Engineer: What is the target?

Analyst: It is a potential acrAB operon repressor from Eubacteriales, possibly just one domain of the protein. The binder is a 66-residue minibinder.

Engineer: Here is the target sequence: MKARKTKDRILDTSIRLFNERKASNVSTVQISAEMGISPGNLYYYYDNKEEVIRYIWTERMKSEAEALVEKYAEVRSAADFIECIREVLKHCLKYRFFYTELTTLFANDNMLIDMYRDLKDRIRAAAVEMHKTLVREDMTPELDRDDIEAAADNGVALLVGLVMYCDVMAVEGQSMEVSASKALIRMVRYMIMMKRFGSAMSAELEKELERMPASV

And here is the starting design: MEELLEKYLDKLKKNDPDDPEFRGDVFGELLEEVFQELKKRGVEKPDIEADRFVSEAYKVYKKKYS

Predicted starting complex, target first:
């Protein structure tokens, strides 16, 4: 079996186990046993569990996150906004261990804090670009940069909270993707109530909510 | 447990710790021995505790001998 294939299998197996059991409850013994390899074989590729988590970020999550930030910067309509946020939720659910265990992960690895701060800075910048476009399209009034950045920060906090809530408050017979779609609708309605956007954008968002898929 | 750590630190000091095959052999063996010892002692979640022990051993080694 090729070395790159084994490195990737370790990451993919780890993501699944971390999502199923929480990263704090998963050992390298469990990961290697799940794969049918020795613990020494795992240590050939990764120094420890923290390094596996770092590589999940660099080899899986980072490129997805960067593509989503770019898509967010390019939002020019209510439809674009909804589709972007749906894709963000889908990404967060795919790696939900990371977002639901942030406190523990950051306590164990300061490099993850630095990588997350960089992502937050890029999200703020993307929010500013989106705002400029929506102003040019007469969808929203111009806002102070500090208010735009605060709204972006609050949006990130709400999305992380949504993922945690979906995970903790699982409804029997309902997939997490369905729960997330319902929570997204509520989040957007809250944003409309709080006048996050101008009345034109809010009206278009209400129309898009009527077309929302049942699942993210 | 200190005795196991010193045994494996001596192995690491005499070899190239950046060699993936050597690293796998040394830390894999350490993990197995720590895991079995913790099981023998009746420690709860001995695999999690063994991971913690080996991770800390690696950090000590890298800081001291890198």
């Amino acid at each position: 079996m090729k070395a790159r294939k084994t490195k990737d299998r370790i990451l993919d197996t780890s993501i699944r186990l971390f999502n199923e059991r929480k990263a704090s409850n998963v050992s390298t013994v469990q990961i290697s046993a799940e794969m049918g390899i020795s613990p020494g074989n795992l240590y050939y590729y990764y120094d420890n569990k923290e390094e596996v988590i770092r590589y999940i970020w660099t080899e899986r999550m980072k490129s997805e996150a960067e593509a989503l930030v770019e898509k967010y910067a390019e939002v020019r309509s209510a439809a674009d906004f909804i589709e972007c946020i749906r894709e963000v939720l889908k990404h967060c659910l795919k790696y939900r261990f990371f977002y639901t265990e942030l406190t523990t992960l950051f306590a164990n690895d300061n490099m993850l804090i630095d990588m997350y701060r960089d992502l937050k800075d890029r999200i703020r910048a993307a929010a500013v670009e989106m705002h400029k476009t929506l102003v040019r399209e007469d969808m929203t009034p111009e806002l102070d940069r500090d208010d735009i950045e605060a709204a972006a920060d609050n949006g990130v906090a709400l999305l992380v909270g949504l993922v945690m809530y979906c995970d903790v408050m699982a409804v029997e017979g309902q997939s997490m993707e369905v729960s997330a779609s319902k929570a997204l609708i509520r989040m957007v309605r809250y944003m409309i109530m709080m006048k996050r956007f101008g009345s034109a954008m809010s009206a278009e968002l209400e129309k898009e909510l009527e077309r929302m898929p049942a699942s993210v | 447990m200190e005795e196991l750590l010193e045994k494996y630190l001596d192995k690491l000091k005499k070899n190239d710790p950046d060699d993936p095959e050597f690293r796998g052999d040394v830390f894999g063996e350490l993990l197995e021995e720590v895991f079995q010892e913790l099981k023998k002692r009746g420690v709860e979640k001995p695999d999690i505790e063994a991971d913690r022990f080996v991770s800390e051993a690696y950090k000590v080694y890298k800081k001291k001998y890198s």

Where do they meet?

Analyst: At a mostly helical site. The target's V29, P39, Y43 and Y44 offer nonpolar surface to the binder's second helix, while its S27, T28 and Q30 hydrogen-bond with the third. All structures and binding effects here are computed, so treat them as plausible estimates and not as measurements.

Engineer: Is G28D in the binder expected to enhance or reduce affinity?

Analyst: It is expected to reduce it sharply. The binder's G28 just grazes the target's G40 and Y43, and with aspartate no reliable complex emerges. Glycine has no side chain, so it probably allows a close approach that leaves no room for a charged group.

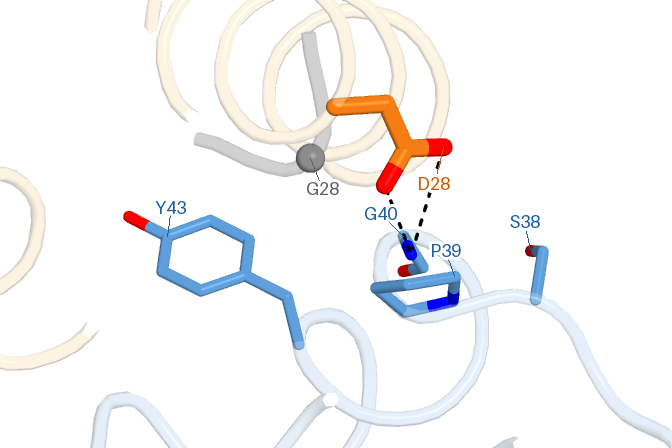
G28D near the target's P39, G40 and Y43, with the old side chain gray, the new one orange and target residues blue. These views use one predicted model apiece and draw its polar contacts as dashes; the description keeps to bonds found in a majority of the models.

Engineer: Does the binder gain or lose affinity with R23Q and D47N together?

Analyst: It is predicted to lose a great deal, and its placement becomes uncertain. The binder's R23 forms a salt bridge with the target's D47. The binder's own D47 hydrogen-bonds to the target's S27 and Q30 and rests against V29. Each substitution removes a charge, so either could be responsible.

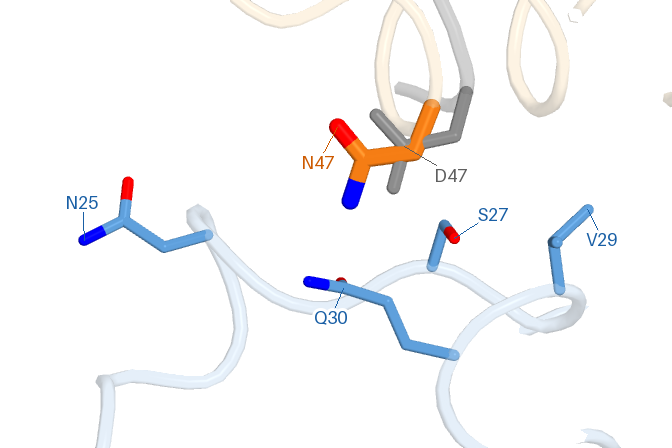
D47N with the target's N25, S27, V29 and Q30.

Engineer: True or false: D47L would cost the binder some of its binding.

Analyst: True, a large loss is predicted, with no dependable binding arrangement. Leucine is close to aspartate in size, but its side chain cannot accept hydrogen bonds from the target's S27 and Q30, which likely matters here.

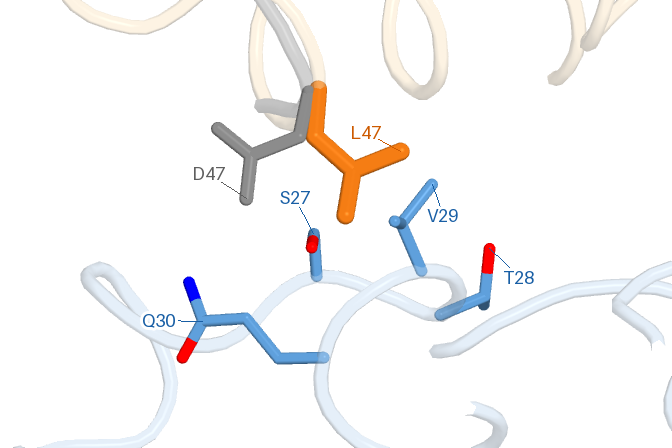
D47L overlaid on the earlier design's pose, with the target's S27, T28, V29 and Q30.

Engineer: Should E32L with S55K raise or lower affinity?

Analyst: It is expected to raise it, and this variant becomes the best design so far. The binder's E32 has no stable contact, whereas leucine lies against the target's nonpolar P39 ring. The binder's S55 only brushes the target's N48 and E50, whereas lysine reaches E50 and forms a salt bridge. Both look helpful, though this variant cannot divide the credit.

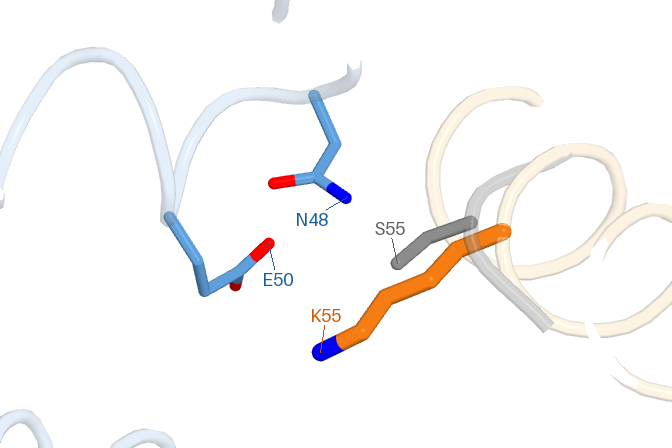
S55K with the target's N48 and E50.

Engineer: With those carried forward, does D47F gain or lose affinity?

Analyst: It loses heavily in the prediction, which finds no convincing complex. Like leucine, phenylalanine gives up the hydrogen bonds to the target's S27 and Q30, and its ring may also crowd V29.

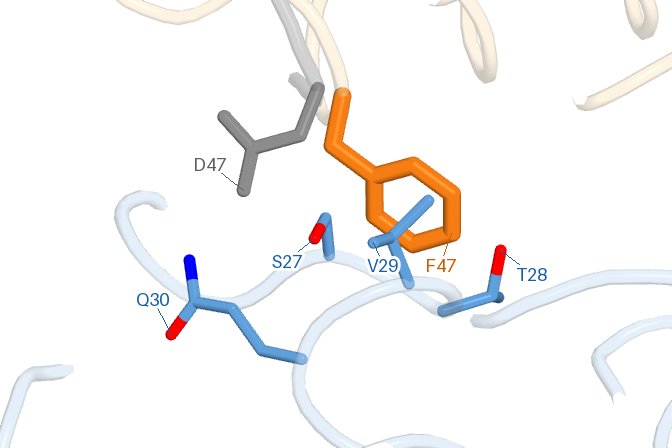
D47F overlaid on the earlier design's pose, with the target's S27, T28, V29 and Q30.

Engineer: True or false: F27M with L31A would weaken binding.

Analyst: True, predicted binding falls. At binder position 27, methionine still meets the target's Y43, as phenylalanine does. But L31 nestles among the target's V29, P39 and Y43, and alanine keeps only a faint touch on Y43. The binder's D47 also loses contact with V29. An underfilled hydrophobic patch is a plausible cause, although F27M may contribute.

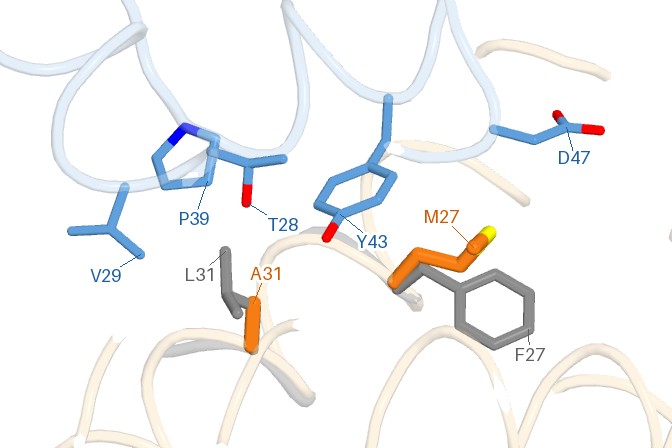
L31A and F27M with the target's V29, P39 and Y43.

Engineer: Is D51E expected to enhance or reduce affinity?

Analyst: It is expected to reduce it. The binder's D51 sits against the target's S27 and T28 and hydrogen-bonds to the side chain and backbone of T28. Glutamate keeps that bonding and adds a salt bridge with the target's K49, but no longer fits snugly against T28. Perhaps the longer side chain suits the space less well. An added salt bridge does not guarantee a gain.

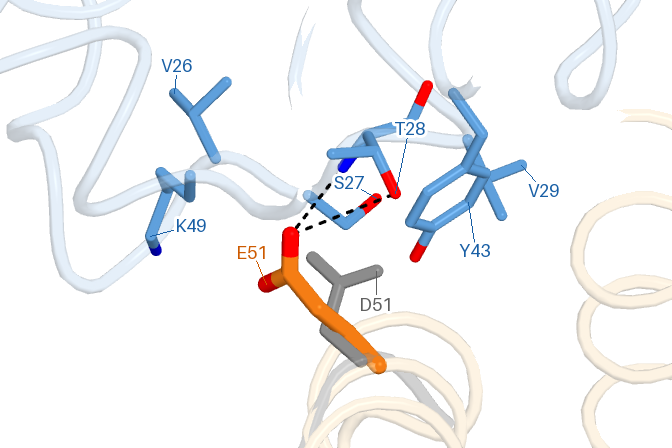
D51E with the target's S27, T28 and K49.

Engineer: Does F22I gain or lose affinity against the best design so far?

Analyst: It gains predicted affinity and takes over as the best design so far. Neither residue at binder position 22 holds a steady contact with the target, so direct contacts do not explain it. Elsewhere, the binder's Y58 now settles against the target's Y43, which may reflect a small shift in the binder's helices.

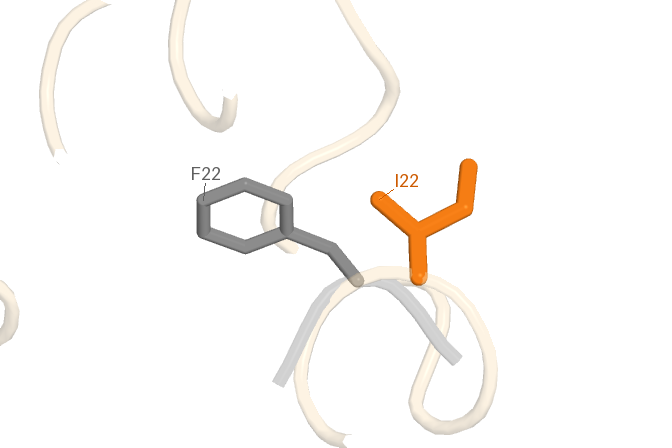
F22I, with no target residue close enough to be drawn.

Engineer: Keeping I22, true or false: D51W would cost some binding.

Analyst: True, the predicted loss is severe, and no trustworthy pose remains. Tryptophan cannot reproduce the aspartate's hydrogen bonding to the target's T28, and it is probably too bulky for a spot where even glutamate fares worse.

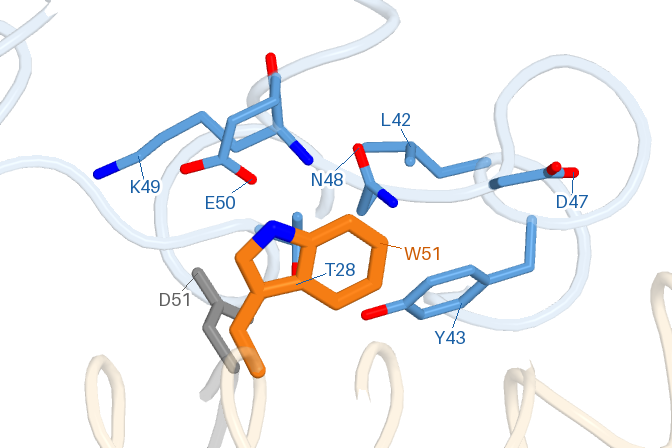
D51W overlaid on the earlier design's pose, with the target's T28, Y43, K49 and E50.

Engineer: Is G28L expected to strengthen or weaken binding?

Analyst: It is expected to weaken it greatly, leaving the docking unresolved. The binder's G28 skims the target's P39, G40 and Y43. Since a charged and a nonpolar replacement both fare badly, lack of space is the likeliest explanation.

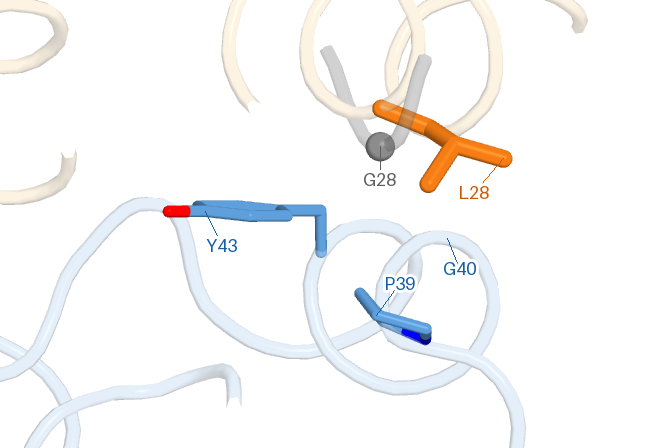
G28L with the target's P39, G40 and Y43.

Engineer: Does the binder gain or lose affinity with V43I and D47F?

Analyst: It loses much of its predicted affinity and has no well-defined position on the target. The binder's V43 is in a loop and makes no lasting contact. D47F again removes the hydrogen bonds to the target's S27 and Q30. It has a similar effect alone, so this says little about V43I.

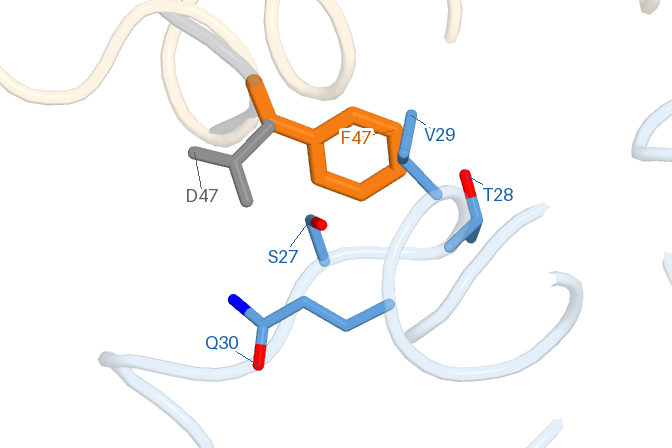
D47F overlaid on the earlier design's pose, with the target's S27, T28, V29 and Q30.

Engineer: True or false: G24N with V54F would cost some binding.

Analyst: True, predicted binding drops steeply, with no credible complex. The binder's G24 lightly touches the target's G40, Y43 and Y44, and its V54 leans on Y43. Both substitutions add bulk near that tyrosine, so either might push the surfaces apart.

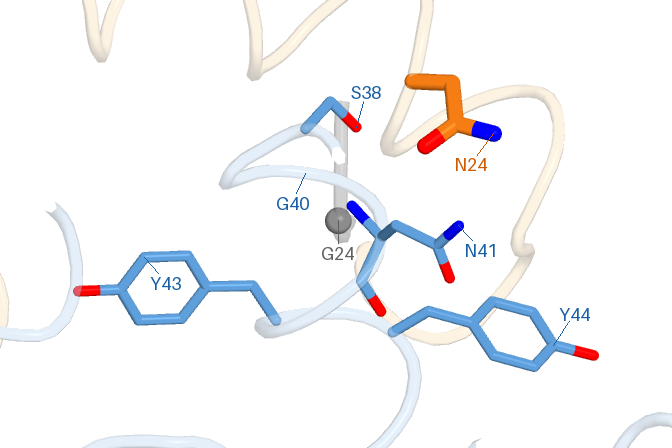
G24N overlaid on the earlier design's pose, with the target's G40, Y43 and Y44.

Engineer: Should L31Y with I48E enhance or reduce affinity?

Analyst: It is expected to reduce it greatly, and the pose becomes unreliable. Tyrosine may overfill the space that the binder's L31 occupies between the target's V29, P39 and Y43. Glutamate puts a charge where the binder's I48 lies along the target's N25, V26 and S27. Their effects cannot be separated.

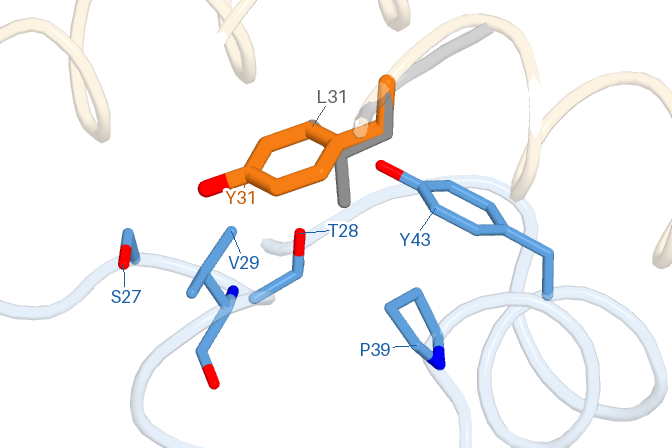
L31Y overlaid on the earlier design's pose, with the target's V29, P39 and Y43.

Engineer: Does E21D gain or lose affinity?

Analyst: It loses affinity in the prediction. Both residues at binder position 21 contact the target's Y44, so the contacts give no clear reason. Aspartate is shorter and less favorable in helices, and either property might matter.

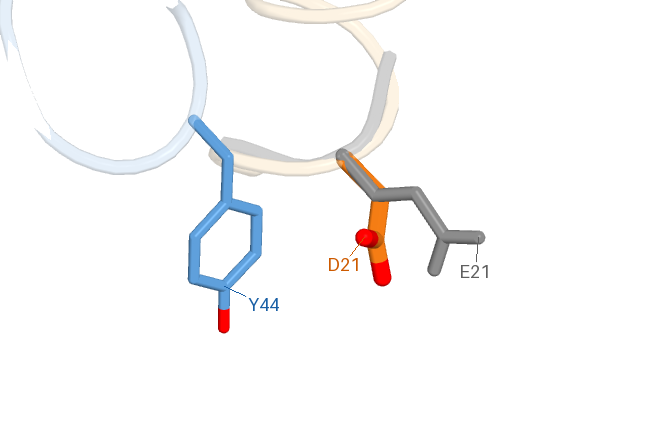
E21D with the target's Y44.

Engineer: True or false: V54S would weaken binding.

Analyst: True, binding is predicted to decline. The binder's V54 presses against the target's Y43, while serine hardly reaches it, and the binder's Y58 loses its Y43 contact too. That ring seems to need a nonpolar neighbor large enough to cover it.

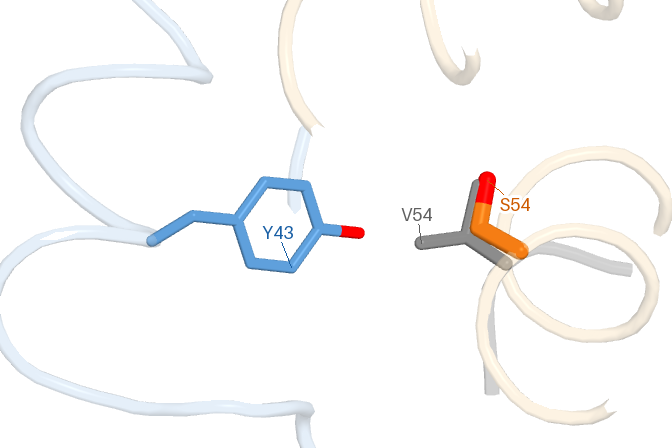
V54S with the target's Y43.

Engineer: Is K55Q expected to enhance or reduce affinity?

Analyst: It is expected to reduce it. The binder's K55 runs alongside the target's N48 and E50 and forms a salt bridge with E50. Neutral glutamine only brushes them, and the binder's Y58 again leaves the target's Y43. This suggests that lysine contributes to the earlier paired gain, though it says nothing about L32.

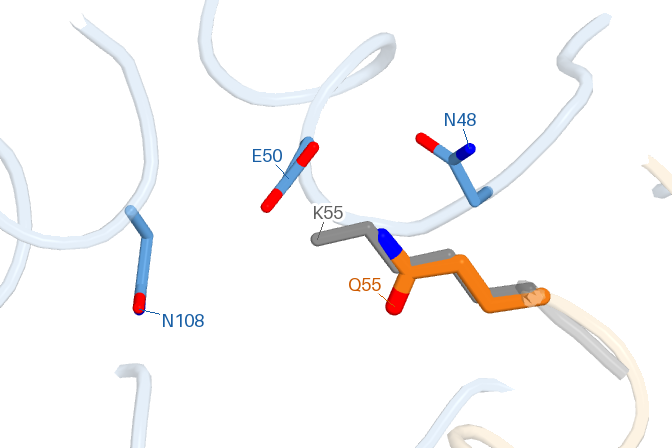
K55Q with the target's N48, E50 and N108.

Engineer: Does the binder gain or lose affinity with I48L and D51M?

Analyst: It is predicted to lose a lot, with no settled binding mode. Leucine changes the shape that the binder's I48 presents to the target's N25, V26 and S27. Methionine removes the carboxylate that bonds to the target's T28. The other results at position 51 make D51M the stronger suspect, but I48L is not tested alone.

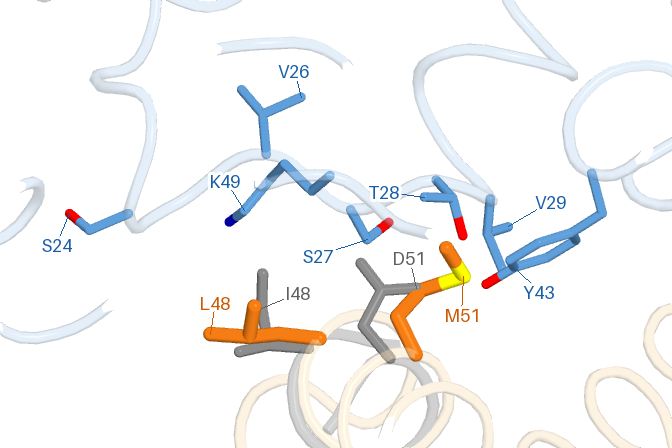
D51M and I48L overlaid on the earlier design's pose, with the target's V26, S27, T28 and K49.

Engineer: Which design is best overall?

Analyst: The one carrying F22I, E32L and S55K. It is predicted to bind far better than the start, with a confidently modelled interface.

Its sequence is: MEELLEKYLDKLKKNDPDDPEIRGDVFGELLLEVFQELKKRGVEKPDIEADRFVKEAYKVYKKKYS

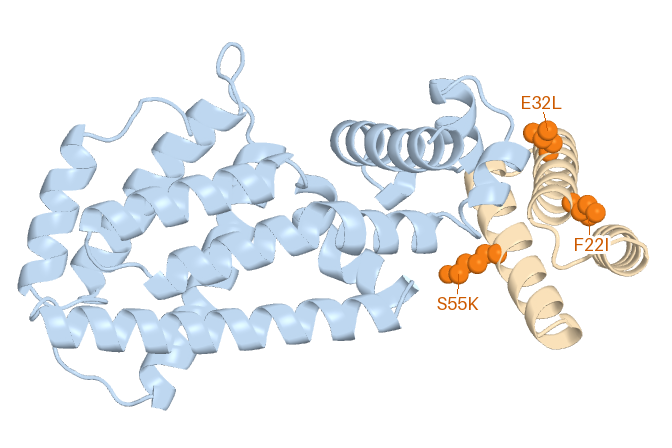
The final complex, with the target pale blue, the binder pale orange and side chains that differ from the start as orange spheres.

Engineer: What does this target want from a binder?

Analyst: The predictions favor short acidic side chains at binder positions 47 and 51, hydrogen-bonded to the target's S27, Q30 and T28. They also favor moderately sized nonpolar residues: L31, L32 and V54 on the target's V29, P39 and Y43 patch, and I48 along its N25 to S27 stretch. The binder's F35 and Y58 add aromatic cover, and its P20 and E21 meet the target's Y44.

Around the edge, lysine is favored at binder position 55, opposite the target's E50. In the final model, the binder's K62 also pairs with the target's D47 and its K45 hydrogen-bonds to the target's N25, though neither is tested. Away from the interface, isoleucine is preferred to phenylalanine at binder position 22.

The predictions argue against adding a side chain at binder position 28, and less certainly at 24. They also disfavor nonpolar replacements for the binder's D47 or D51, lengthening D51, shortening E21, neutralizing K55, and shrinking V54 or, probably, L31.